# Fitting a minibinder to a strand edge and a charged helix on QueH

This site on the bacterial epoxyqueuosine reductase QueH posed a mixed chemical problem. An exposed strand edge offered backbone hydrogen bonds, while the helix beside it carried small hydrophobic patches among glutamates and arginines. A 71-residue minibinder had to pair with the strand and cover those patches without leaving buried charges unpartnered. Nothing here comes from a binding experiment; all structures and outcomes are predictions.

Target sequence: MGKSGLLLHVCCAPCAAGCVERLIAEDREVTLYFSNSNIATEEEFARRLVSVEALARIFRLPLEVDPYDHAAWLERVAGLEAEPEKGARCPVCFGFSLERAARRAAELGVGFATTLTVSPHKSSRVIFEAGARWEHFEPYDFKKRDGFRRSRELARQYEFYMQNFCGCEFSLR

Starting binder: QPKIPLIITGEQLDLMFEMQKTLKDNGDARKLLEENREKIEEFGEKIKKAAHDAWYKIFMQLVKQLEERAQ

Predicted complex (target, then binder):
Amino acid sequence: MGKSGLLLHVCCAPCAAGCVERLIAEDREVTLYFSNSNIATEEEFARRLVSVEALARIFRLPLEVDPYDHAAWLERVAGLEAEPEKGARCPVCFGFSLERAARRAAELGVGFATTLTVSPHKSSRVIFEAGARWEHFEPYDFKKRDGFRRSRELARQYEFYMQNFCGCEFSLR
Amino acid sequence: QPKIPLIITGEQLDLMFEMQKTLKDNGDARKLLEENREKIEEFGEKIKKAAHDAWYKIFMQLVKQLEERAQ
């Protein structure tokens, strides 16, 4: 039984580094799940994936990659393209990623959490509301214990790719 | 057809690391390619079968850079 097992949804290595460190210290058996169909291009998807592969190697964690399917994400957010940052699109985008993580975690018989909560720019409440529909969602607030700062420190130490946008074409300036 | 997750093995993570390191450090690209030919081909086919087209292009560009270095 995989009660210590946890599928961790990862959007990028810099955000995930501190989350992984904390979960390992709590004796969780973490599998990284890179699932980011919201990213505007396959090129940026692949660029972030390279850093997540480095993270997985450094911490000796299993890594699974959800196939990139931007068309499915575009369909889900149809009608919300003009929404501002932190508007109505974000909960839908969070829900898309969490749904994919939830389904995979169920197939593996483990719980799941997301690194999205490490960001000071993303509401943990909105993310938890999006994840609460699944009984196997574990509501880790990765902002706690100065998690954002710790993740940034590790990202600099390991020289992970640092992106300057959330990822989708509707967030680009 | 439903898409299934690409499961990346520890050996494949190590292979990616060594390929990138060899390019960055001006290492022995010929030796790396000769010693890992089958693993590189296998991983490339795995990525292609999982329908990760841009990832496949990037992986194959890394292979191409190593091949050019080896010549």

In the starting model, binder Leu6 and Ile8 paired through their backbones with target Val65 and Leu63. The binder's first helix laid Leu13 and Phe17 against the target helix around Arg57, and its third helix brought Ala54, Trp55 and Ile58 to the stretch from target Glu42 to Glu53. Each round edited the incumbent, meaning the best binder so far, and was judged against it.

## Round 1: proline 5 to leucine and leucine 13 to methionine

Binder Pro5, in the loop before the strand, rested on target Arg104, and Leu13 lay against target Glu53, Ala56 and Arg57. The double edit ranked far worse. It gave no reliable bound structure, and the loss could not be assigned to either edit.

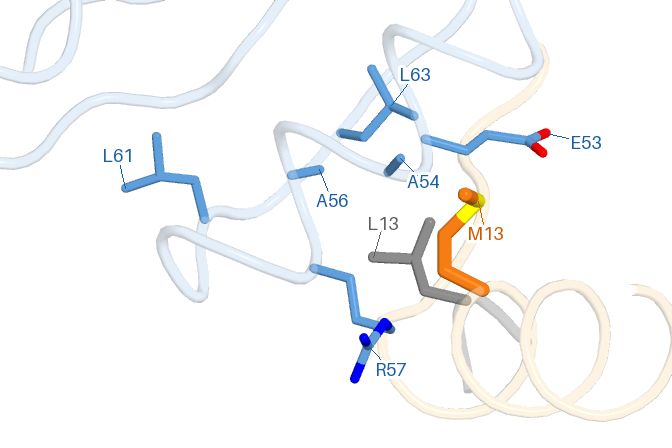
Leucine 13 to methionine, with the old side chain in gray, the new one in orange, and target residues including Glu53, Ala56 and Arg57 in blue. Dashes in these pictures mark polar contacts in a single prediction; some don't hold up in repeat predictions, and the text doesn't count them.

## Round 2: leucine 13 to tyrosine

This edit put a phenol ring where leucine had met target Glu53, Ala56 and Arg57. It was predicted to diminish binding greatly. The binder could not be placed with confidence, so no contacts were available to explain why.

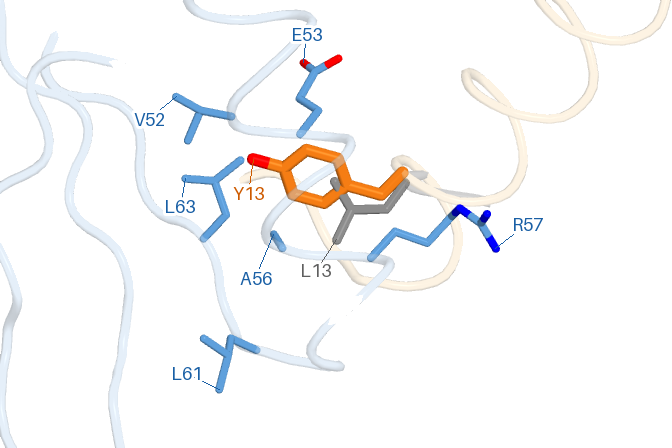
Leucine 13 to tyrosine beside target Glu53, Ala56, Arg57 and Leu61.

## Round 3: lysine 3 to arginine and aspartate 14 to serine

Lys3, in the binder's opening loop, lay on target Pro67, while Asp14 in the first helix only grazed target Arg57. The pair was far inferior by the score, and its placement was uncertain. Losing a negative charge near that arginine may have mattered, but the edits were not separated.

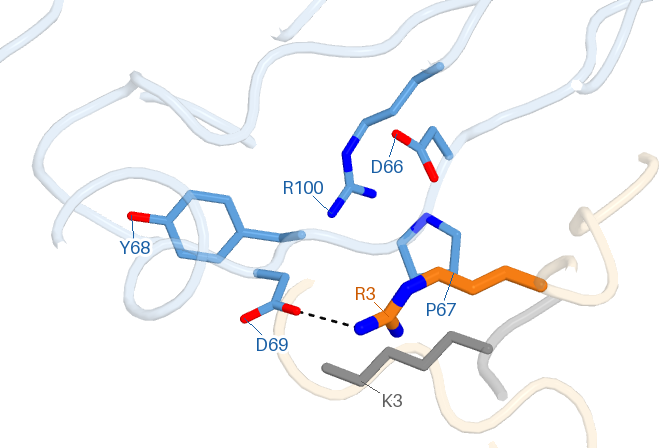
Lysine 3 to arginine with target Asp66, Pro67 and Tyr68.

## Round 4: aspartate 14 to tryptophan

Here the small acid at the fringe of target Arg57 became a large indole. The variant ranked much worse, with no dependable interface. The aspartate may have supplied an electrostatic attraction, which needs little direct contact and which tryptophan would not replace.

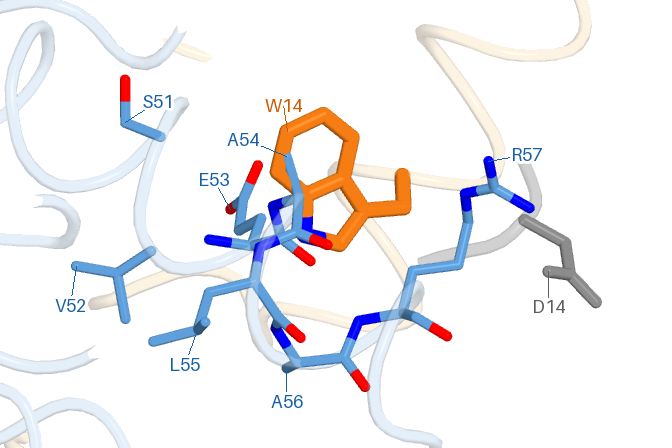
Aspartate 14 to tryptophan alongside the target helix from Ser51 to Arg57.

## Round 5: leucine 6 to phenylalanine

Leu6, on the binder's strand, shared a backbone hydrogen bond with target Val65. Predicted binding diminished sharply with phenylalanine, and no convincing complex emerged. Phenylalanine can make the same backbone bond, so the difficulty presumably lay in accommodating its ring.

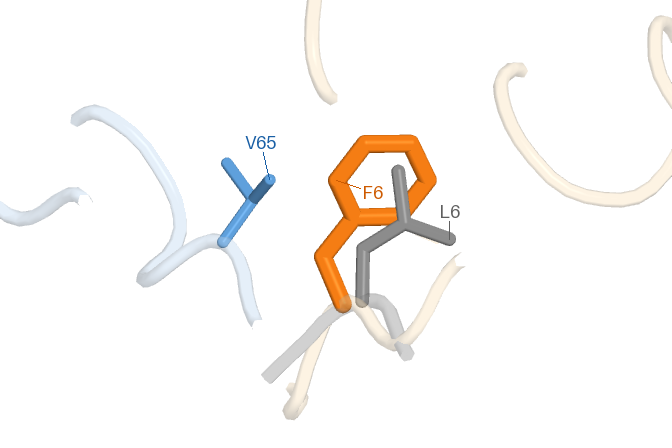
Leucine 6 to phenylalanine opposite target Val65.

## Round 6: proline 5 to arginine

A long, positively charged side chain replaced the loop proline that touched target Arg104. By the score, this was far inferior to the incumbent. The binding geometry was unresolved, leaving it unclear why this design did not accept arginine.

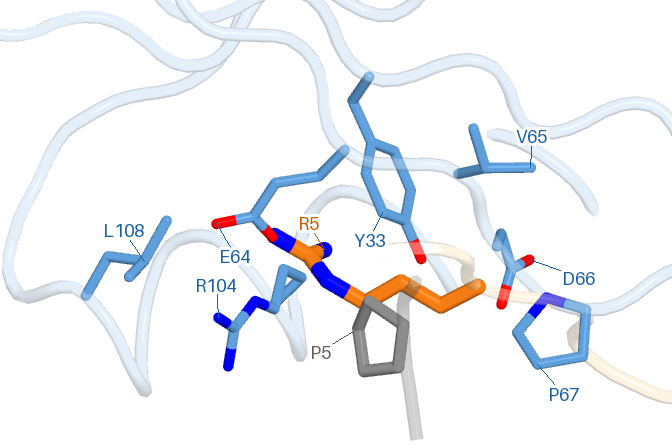
Proline 5 to arginine near target Glu64, Pro67 and Arg104.

## Round 7: lysine 3 to isoleucine

The loop lysine lying on target Pro67 became a branched hydrocarbon. The design ranked far worse and had no trustworthy pose. Isoleucine could in principle pack against a proline, which suggested that lysine's reach or charge mattered on this acid-rich surface.

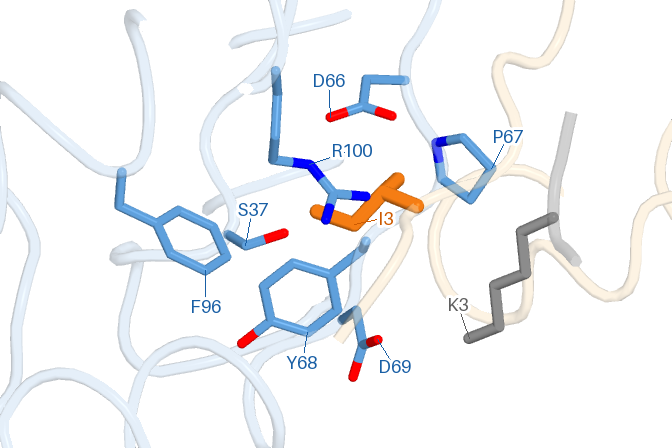
Lysine 3 to isoleucine with target Asp66, Pro67, Tyr68 and Asp69.

## Round 8: leucine 6 to asparagine and aspartate 14 to phenylalanine

Binder Leu6 paired with target Val65, and binder Asp14 brushed target Arg57. Replacing both was predicted to diminish binding severely. No firm interface could be read; asparagine's low strand propensity, the missing carboxylate or both could have been responsible.

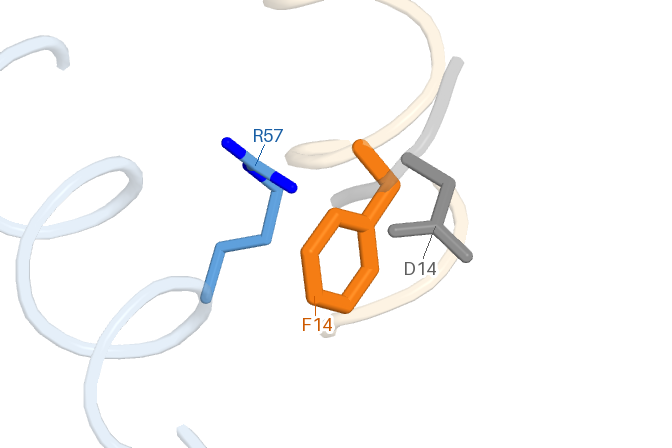
Aspartate 14 to phenylalanine beside target Arg57.

## Round 9: leucine 13 to glutamine

Glutamine brought a polar amide to the helical position facing target Glu53, Ala56 and Arg57. It proved much inferior by the score. With no credible arrangement of the two chains, the cause remained open.

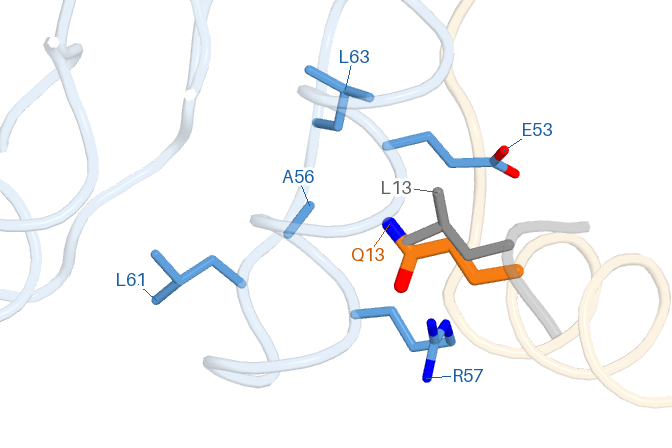
Leucine 13 to glutamine with target Glu53, Ala56, Arg57 and Leu63.

## Round 10: leucine 6 to valine and aspartate 53 to glutamate

One edit shortened the strand residue paired with target Val65. The other lengthened binder Asp53, at the start of the third helix, which lightly touched target Glu42. Together they ranked far worse, leaving the starting design as the incumbent. The complex was poorly defined, and neither conservative edit could be singled out.

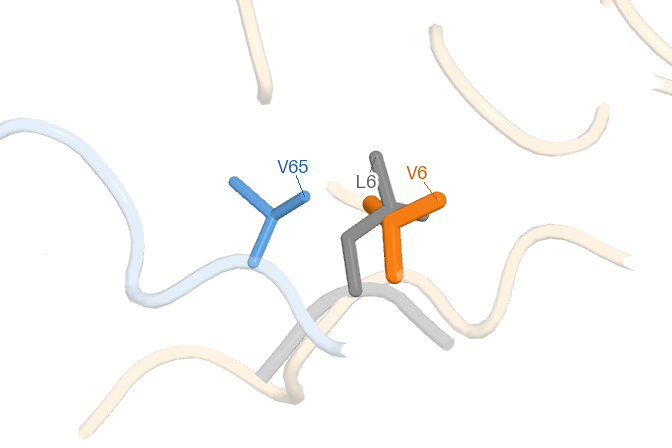
Leucine 6 to valine across from target Val65.

## Round 11: tryptophan 55 to tyrosine

Trp55, in the binder's third helix, lay against target Leu49 and Glu53. Tyrosine was predicted to boost binding greatly, and this variant became the incumbent.

Tyr55 kept both packing contacts and added a hydrogen bond to target Glu53. Elsewhere, binder Leu6 now packed against target Val65 as well as pairing with its backbone. The phenol probably suited this boundary between nonpolar and charged surface, since its ring could cover the leucine while its hydroxyl reached the carboxylate. The smaller ring may also have let the binder seat more closely.

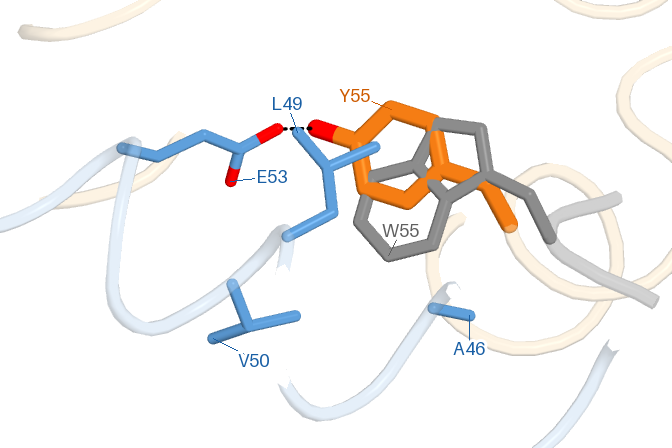
Tryptophan 55 to tyrosine among target Ala46, Leu49, Val50 and Glu53.

## Round 12: histidine 52 to tryptophan

In the new incumbent, His52 sat in the loop before the third helix and leaned on target Val65. Tryptophan there ranked much worse, and the model did not settle on a binding mode. The larger ring may have crowded the neighboring strand pairing.

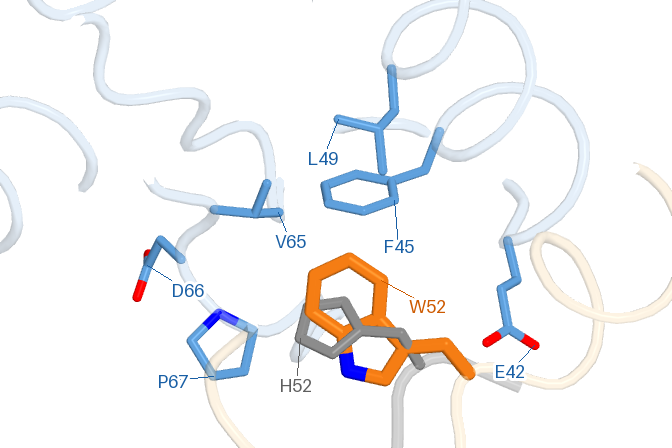
Histidine 52 to tryptophan with target Phe45, Leu49, Val65 and Pro67.

## Round 13: leucine 6 to histidine

Binder Leu6 now met target Val65 through both packing and a backbone hydrogen bond. The histidine variant was far inferior by the score and lacked a reliable pose. Taken with the earlier edits here, this suggested a preference for leucine's particular nonpolar shape.

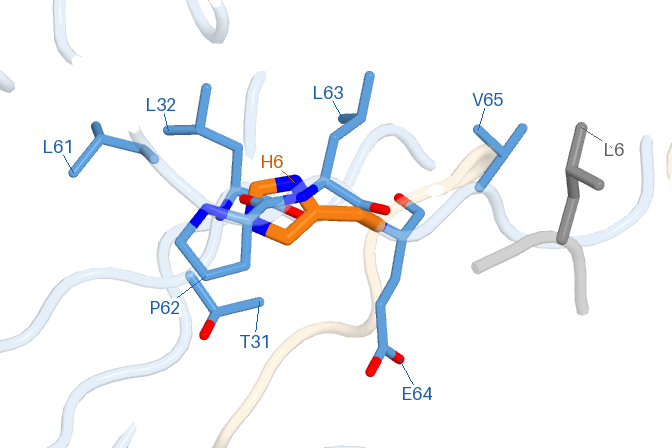
Leucine 6 to histidine beside target Leu63, Glu64 and Val65.

## Round 14: isoleucine 8 to glutamate and glutamine 20 to valine

Ile8, on the binder's strand, touched target Glu53 and Leu63 and bonded to the latter's backbone. Gln20, in the first helix, scarcely reached target Val50. The combination was predicted to diminish binding steeply, and its contacts were uncertain. A carboxylate between a leucine and another glutamate was a plausible liability, though the valine could also have contributed.

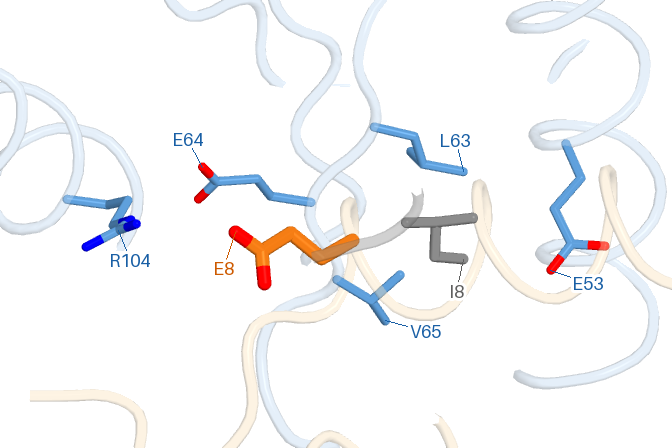
Isoleucine 8 to glutamate near target Glu53, Leu63 and Val65.

## Round 15: proline 5 to arginine and leucine 13 to tyrosine

In the incumbent, Pro5 only skimmed target Val65 and Pro67, while Leu13 still covered target Glu53, Ala56 and Arg57. The double edit ranked far better and was carried forward alongside Tyr55.

Arg5 packed against target Glu64 and formed a salt bridge with it, although it also lay against the like-charged target Arg104. Tyr13 retained leucine's partners, reached target Arg60 and hydrogen-bonded to the backbone of target Leu61. Binder Met16 came onto target Glu53, and Tyr55 shifted its packing from that glutamate to target Val50 while keeping the hydrogen bond.

Each edit alone had ranked far worse in the starting design. They may have needed each other, or Tyr55 may have steadied the interface enough for their polar contacts to form. The comparison could not distinguish these explanations or divide the credit.

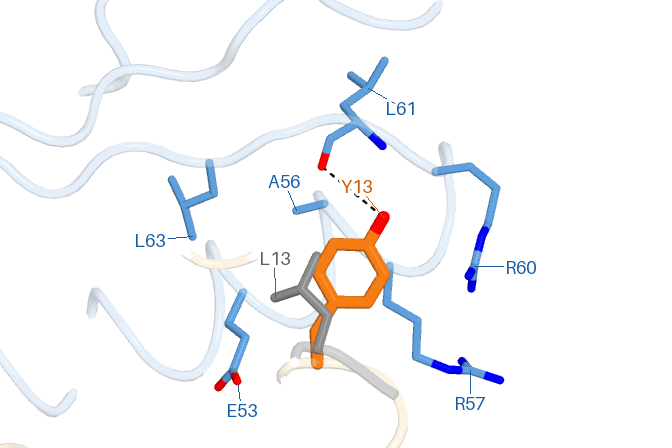
Leucine 13 to tyrosine with target Glu53, Ala56, Arg57, Arg60 and Leu61.

## Round 16: lysine 3 to tyrosine and phenylalanine 17 to glutamine

By now binder Lys3 formed a salt bridge with target Glu42 and lay along target Pro67 and Tyr68. Phe17, in the first helix, rested on target Arg57. Editing both left the design much inferior by the score, with no secure placement. Loss of either the ion pair or the aromatic face against arginine could have accounted for this.

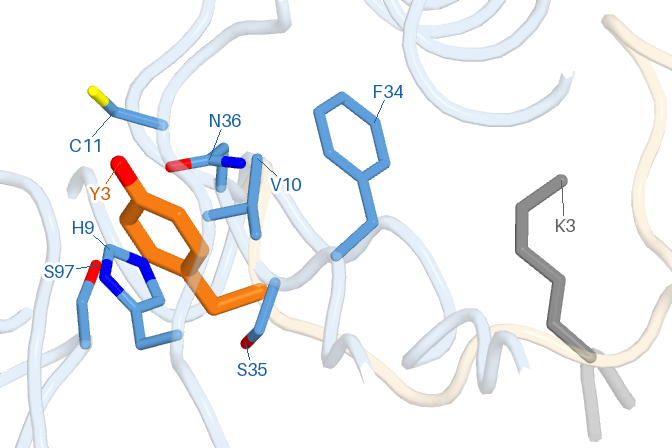
Lysine 3 to tyrosine with target residues including His9, Cys11, Phe34 and Asn36.

## Round 17: isoleucine 4 to serine and tyrosine 13 to alanine

Ile4, in the binder's opening loop, made only glancing contact with target Pro67. Tyr13 spanned target Glu53, Ala56, Arg57 and Arg60 and bonded to the Leu61 backbone. The variant ranked about the same, and the incumbent was retained.

Ser4 remained marginal, and Ala13 hardly reached target Glu53 and Arg57. Binder Ile8 gained packing against target Val65, while Arg5 lost its packing against target Glu64. These contacts did not explain the even result. Unless the serine compensated, the tyrosine's broad footprint was apparently dispensable in this background.

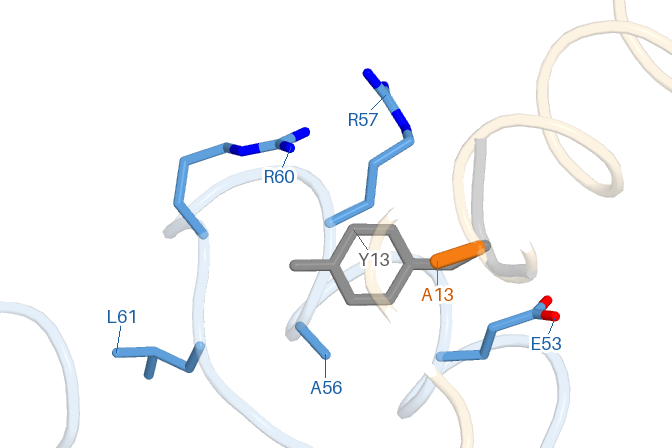
Tyrosine 13 to alanine facing target Glu53, Arg57, Arg60 and Leu61.

## Round 18: alanine 54 to aspartate

Binder Ala54, near the start of the third helix, sat against target Glu42 and hydrogen-bonded to it through its own backbone. Aspartate was predicted to diminish binding greatly and gave no well-defined complex. Repulsion between closely placed carboxylates was the likely reason.

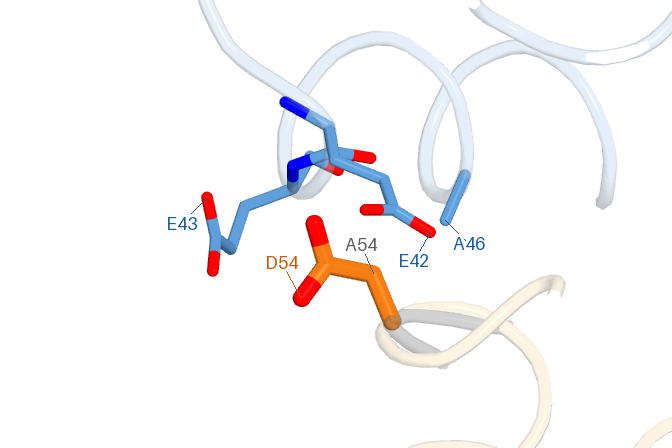
Alanine 54 to aspartate beside target Glu42, Glu43 and Ala46.

## The resulting design

The best design came from round 15 and ranked far better than the start. It combined proline 5 to arginine, leucine 13 to tyrosine and tryptophan 55 to tyrosine, and its interface was predicted with confidence.

Final binder: QPKIRLIITGEQYDLMFEMQKTLKDNGDARKLLEENREKIEEFGEKIKKAAHDAYYKIFMQLVKQLEERAQ

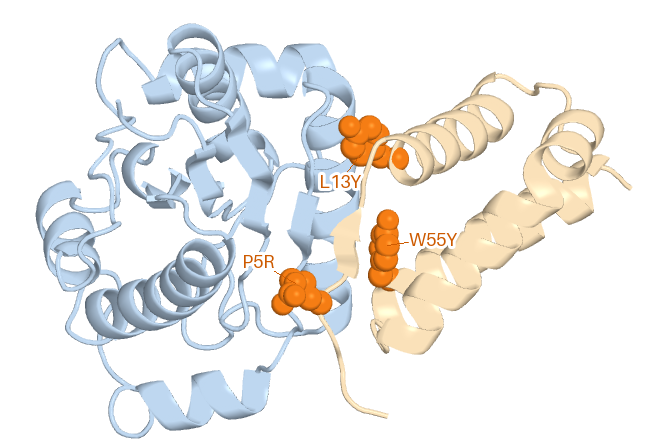
The whole final complex, with the target in pale blue, the binder in pale orange, and the edited side chains Arg5, Tyr13 and Tyr55 as orange spheres.

## What this target wants from a binder

The predictions favored a short nonpolar strand, with binder Leu6 and Ile8 paired to target Val65 and Leu63, and Ile7 lying on target Glu64. On the target helix, the clearest preference was for tyrosine at binder position 55, covering target Leu49 and Val50 while bonding to Glu53. Binder Met16, Phe17 and Ile58 extended the hydrophobic cover.

Around this core, the favored design matched charges: binder Lys3 to target Glu42, Arg5 to target Glu64, and Asp14 to target Arg57 and Arg60. A small, neutral Ala54 left room for target Glu42 to bond to the binder's backbone. Arg5 and Tyr13 were favored as a pair once Tyr55 was present, though position 13 did not then appear to need a large ring.

The predictions argued against an acid at binder position 54, tryptophan at 14 or 52, an aromatic ring at 6 and isoleucine at 3. An acid at 8 was also suspect, but was tried only with another edit. Several of these warnings came from the starting design alone, and positions 5 and 13 showed that a side chain disfavored in one background could be part of a much better design in another.